# Side-chain swaps in a minibinder against a DUF192 domain-containing protein

The target is a DUF192 domain-containing protein.

Target sequence: MMAQLKVLSSPHPDAIEMEGLPVRMLETFRDKALGLLRSGKHSSAVALMRCSSVHTFGMKYPLDLAFIDRDGHVLRVCQNVKPGDIRSKFGSWAVLERPASRRTWLRQGQRVWLMQEEKREGETVYG

Starting binder: GAWELTEEDVEEVHEDYKEDKQLFKDIAKKRKEFFIDIIKRVKESKNFSKKAYEELLKILEEQ

All structures and outcomes here are computed predictions, not experimental measurements.

## D37Y

With D37Y, does the binder become less sticky toward the target?

No, it is predicted to become stickier, and the swap enters the working design. Neither side chain at this third-helix position holds a steady target contact. The benefit may be indirect: binder Arg31, Glu33 and Phe34 gain contacts with target Leu34, Phe57 and His55, respectively.

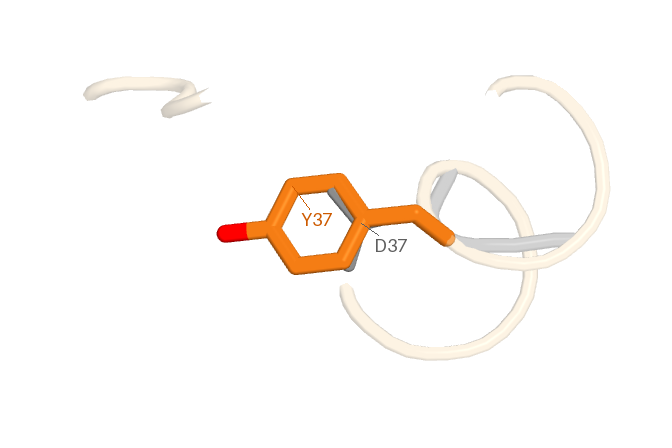
D37Y, with the old binder overlaid on the new pose, shows the old side chain in gray and the new in orange; target residues, otherwise blue, are too distant to appear. In every panel, a dashed line is a polar contact in that particular model; the text follows the consensus of the predictions, so the two can differ.

## F34V

What does F34V do to affinity?

It lowers predicted affinity, so Phe34 stays. This third-helix ring rests against target Ala33 and His55, whereas valine leaves the binder without a reliable pose. Valine is probably too short to fill that space.

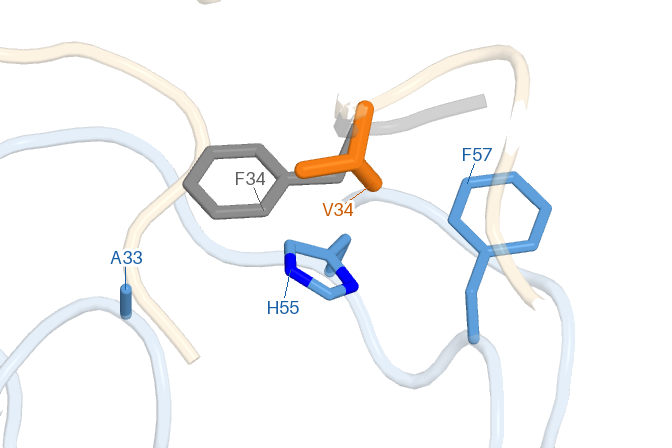
F34V is shown with target Ala33, His55 and Phe57.

## E44K

Would E44K bind more weakly than the working design, or more strongly?

More strongly, the prediction says, and the swap is kept. It reverses a charge in the third helix, but neither residue steadily touches the target, so the contacts do not explain the gain.

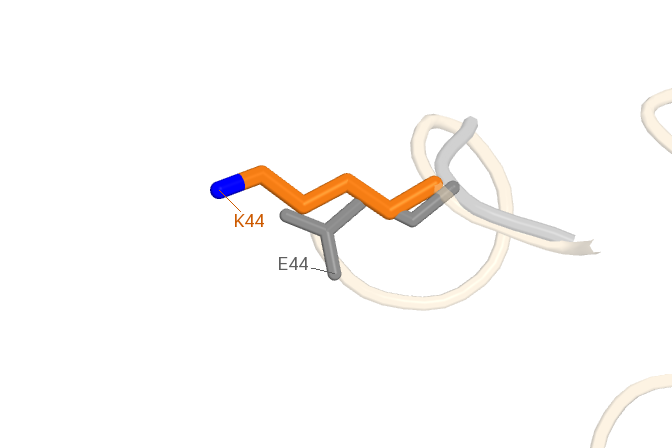
E44K is shown with no target residue near enough to draw.

## R31Y

Does R31Y loosen the binder's hold?

Yes, the predicted hold is far weaker, and Arg31 stays. From a binder loop, arginine hydrogen-bonds to the backbone of target Ala33, Leu34 and Phe57 and lies against Leu37 and His55. Tyrosine only touches target Leu37 and Gly58, which in this pose apparently cannot make up for those bonds.

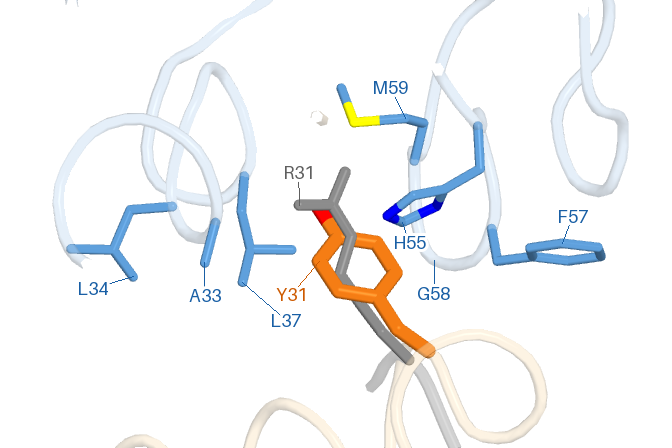
R31Y appears among target Ala33, Leu34, Leu37, His55, Phe57 and Gly58.

## A2G

How does A2G affect affinity?

It raises modelled affinity and is carried forward. The pose shifts, and position 2, in the binder's opening loop, trades its backbone hydrogen bond with target Lys32 for one with His55, previously the partner of binder Gly1. Binder Trp3 leaves target Ser53 and settles against Phe29, Lys32 and Ala33. This new seating may account for the gain.

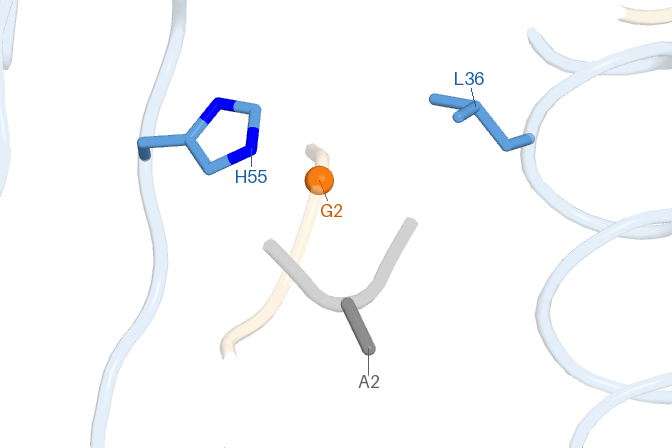
A2G is shown near target Leu36 and His55, with the old binder overlaid on the new pose.

## F24V

Would F24V make binding weaker or stronger?

Far weaker, by prediction, so it is dropped. Phe24, in the binder's second helix, meets target Phe29, and with valine no dependable pose emerges. Contact between the two large rings seems important.

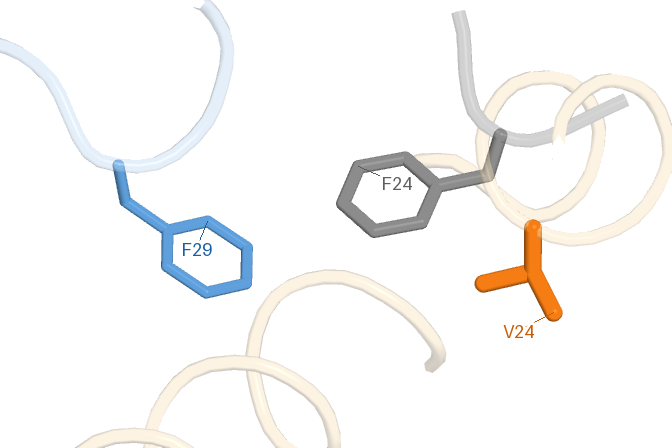
F24V is shown beside target Phe29.

## R31L

Is the binder less sticky with R31L?

Yes, it is predicted to be much less sticky, and Arg31 remains. The loop arginine now touches target Leu36 and hydrogen-bonds to its backbone. With leucine the binder's placement is uncertain, perhaps because a shorter, branched side chain cannot reach that surface.

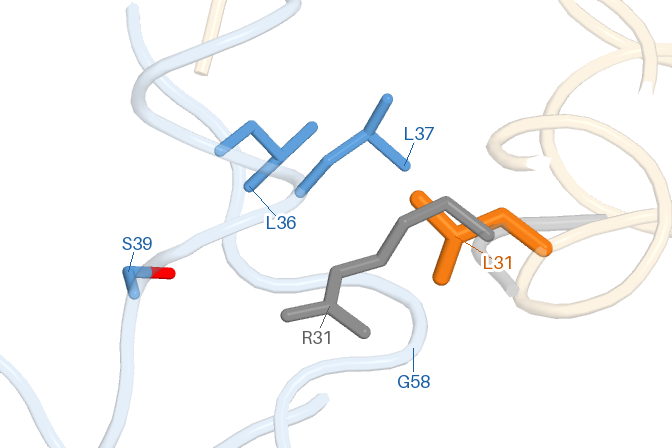
R31L, overlaid on the earlier pose, appears with target Leu36, Leu37, Ser39 and Gly58.

## G1L

What happens to affinity with G1L?

Computed affinity is about unchanged, and Gly1 stays. At the binder's tip, glycine's backbone hydrogen-bonds to target Glu97. Leucine instead touches target Leu36 and Met59 and forms a backbone bond with Phe57, apparently an even trade.

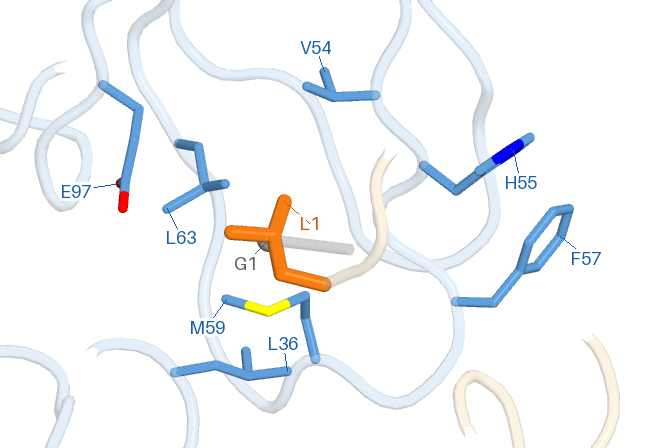
G1L is shown with target Leu36, Phe57, Met59 and Glu97.

## D16P

Would the D16P variant bind more weakly or more strongly?

Far more weakly, in the prediction, so it is set aside. Binder Asp16 touches target Phe29 and hydrogen-bonds to the Arg30 backbone, while the variant finds no convincing pose. Proline lacks a backbone amide hydrogen and probably disrupts the first helix here.

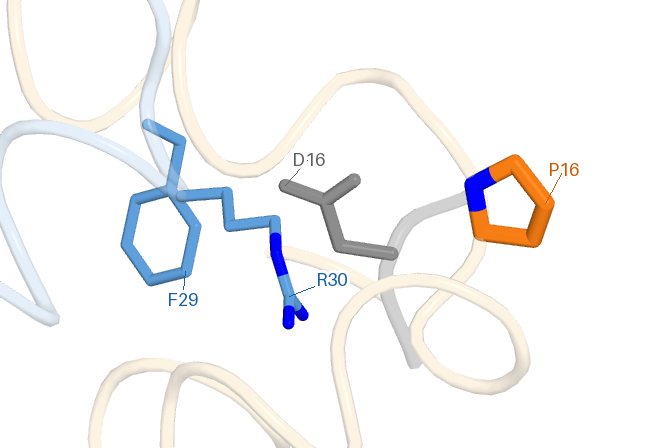
D16P, overlaid on the earlier pose, appears beside target Phe29 and Arg30.

## G2I

Does G2I make the binder less sticky?

No, it is predicted to be about equally sticky, and Gly2 stays. Isoleucine preserves the loop's backbone bond with target His55 and also leans on that residue. The backbone pairing seems to matter more than side-chain size.

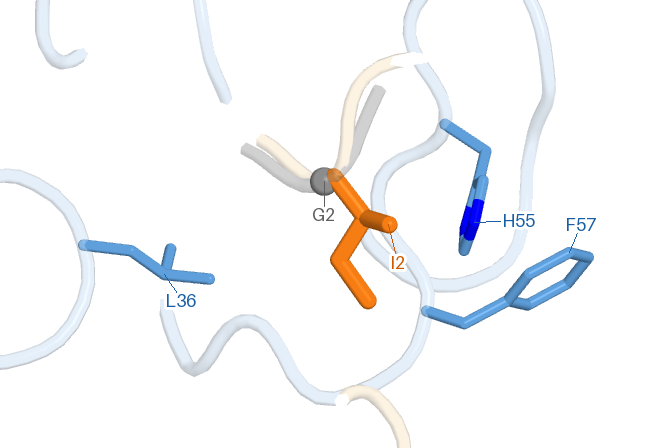
G2I is shown with target Leu36, His55 and Phe57.

## R31Y with Gly2 in place

What does R31Y do to affinity now that the working design carries A2G?

It raises predicted affinity and is kept. The binder loop gives up arginine's hydrogen bond to target Leu36, but tyrosine's broad ring lies against Leu36, Leu37 and Gly58. Binder Asp9 gains contact with target Phe29 and a salt bridge to Lys32, and binder Asp26 reaches target Leu37, although binder Glu4 and Asp16 lose contacts.

Only A2G separates this trial from the earlier R31Y trial. The shifted pose plausibly leaves arginine less to lose and seats the ring better.

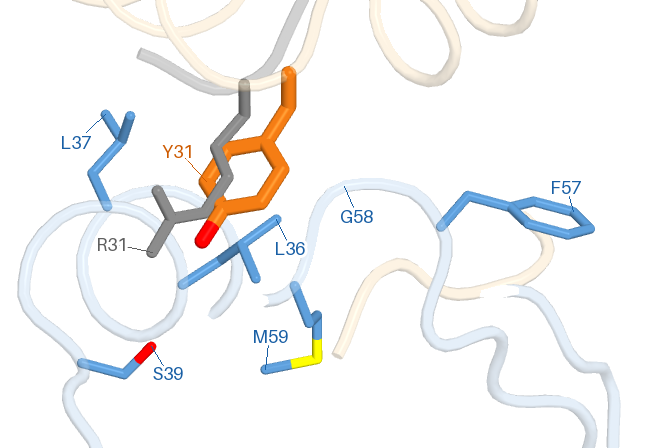
R31Y appears among target Leu36, Leu37, Ser39, Phe57, Gly58 and Met59.

## E12F

Would E12F weaken binding or strengthen it?

It is expected to weaken it, so Glu12 stays. This first-helix glutamate touches target Thr28, hydrogen-bonds to the Phe29 backbone and forms a salt bridge with Arg50. Phenylalanine merely rests on target Phe29 and Arg30, and binder Asp9 loses its salt bridges too. New contacts, including a bridge from binder Glu8 to target Arg50, apparently do not compensate.

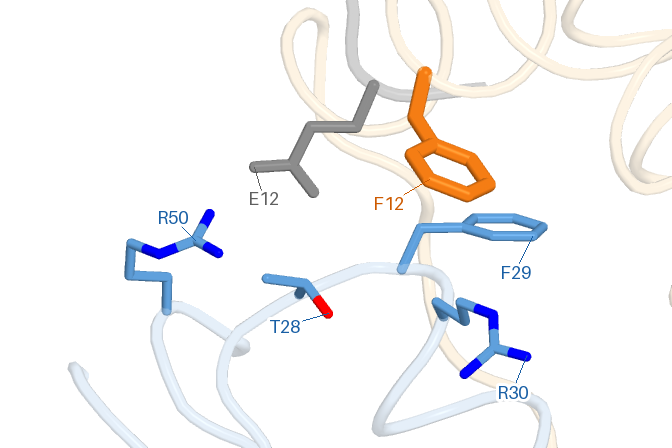
E12F is shown with target Thr28, Phe29, Arg30 and Arg50.

## L23Q

With L23Q, does the binder lose some of its grip?

Yes, its predicted grip falls sharply, and Leu23 is retained. This second-helix leucine sits against target Ala33 and Leu34, whereas glutamine only grazes Arg30 and the pose shifts. A polar amide probably suits that hydrophobic patch poorly.

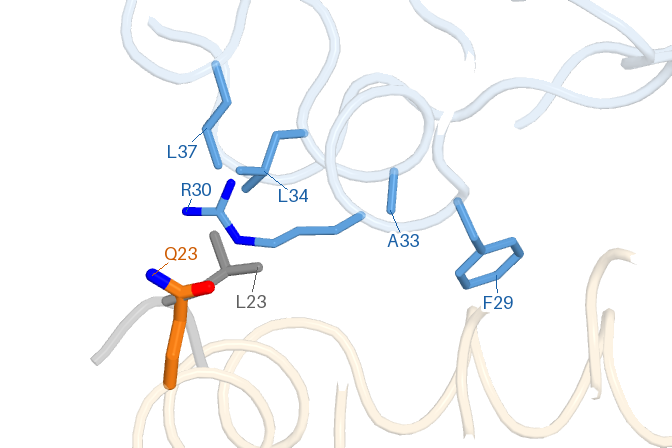
L23Q is shown with target Phe29, Arg30, Ala33, Leu34 and Leu37.

## T6Q

What effect does T6Q have on affinity?

It leaves modelled affinity about the same, so Thr6 stays in the opening loop. Both residues touch target Arg50, and glutamine adds a hydrogen bond to its backbone. That bond may do little more than replace one with water.

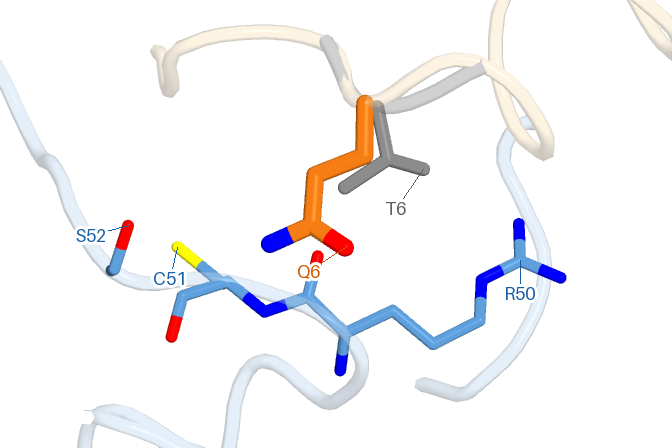
T6Q appears beside target Arg50, Cys51 and Ser52.

## K30Y

Would K30Y bind more weakly than the working design, or more strongly?

Probably neither: the predictions are roughly equal, and Lys30 remains. Tyrosine loses lysine's hydrogen bond to the backbone of target Leu37 but still presses against that residue, suggesting that packing suffices at this second-helix position.

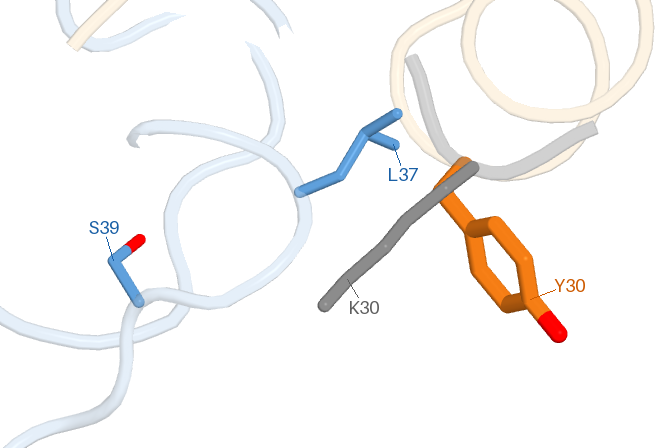
K30Y is shown with target Leu37 and Ser39.

## I27H

Does I27H leave the binder less sticky?

Yes, far less so by prediction, and Ile27 stays. This second-helix isoleucine nestles against target Leu37, while histidine yields no trustworthy pose. Its polar ring is probably a poor partner for leucine.

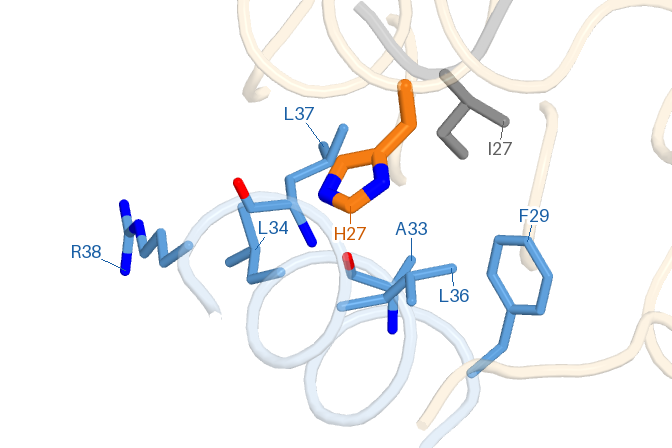
I27H, overlaid on the earlier pose, appears with target Ala33, Leu34, Leu36 and Leu37.

## D37Y, E44K, A2G and R31Y together

The best design overall carries these four swaps and is predicted to bind far better than the starting binder.

Final sequence: GGWELTEEDVEEVHEDYKEDKQLFKDIAKKYKEFFIYIIKRVKKSKNFSKKAYEELLKILEEQ

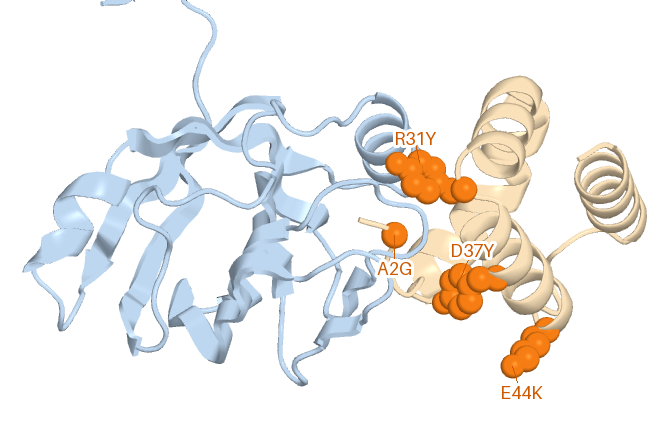
The final complex shows the target in pale blue and the binder in pale orange, with side chains that differ from the start as orange spheres.

## What does this target want from a binder?

The predictions favor hydrophobic cover for the target's surface from Phe29 to Leu37 and for His55: aromatic rings at binder positions 24 and 34, and aliphatic side chains at 23 and 27. At binder position 31 they prefer arginine before the A2G shift and tyrosine after it.

They also favor glutamate at binder position 12, which joins Asp9 in pairing with the target's positive charges, and an opening loop that bonds to the backbone of target His55 while binder Trp3 rests on target Phe29. Binder Tyr37 and Lys44 are favored without steady contacts, and positions 1, 6 and 30 tolerate the swaps tried.

The predictions argue against shrinking binder Phe24 or Phe34 to valine, making Leu23 or Ile27 polar, replacing Glu12 with a hydrophobic ring, or placing leucine at 31 or proline at 16.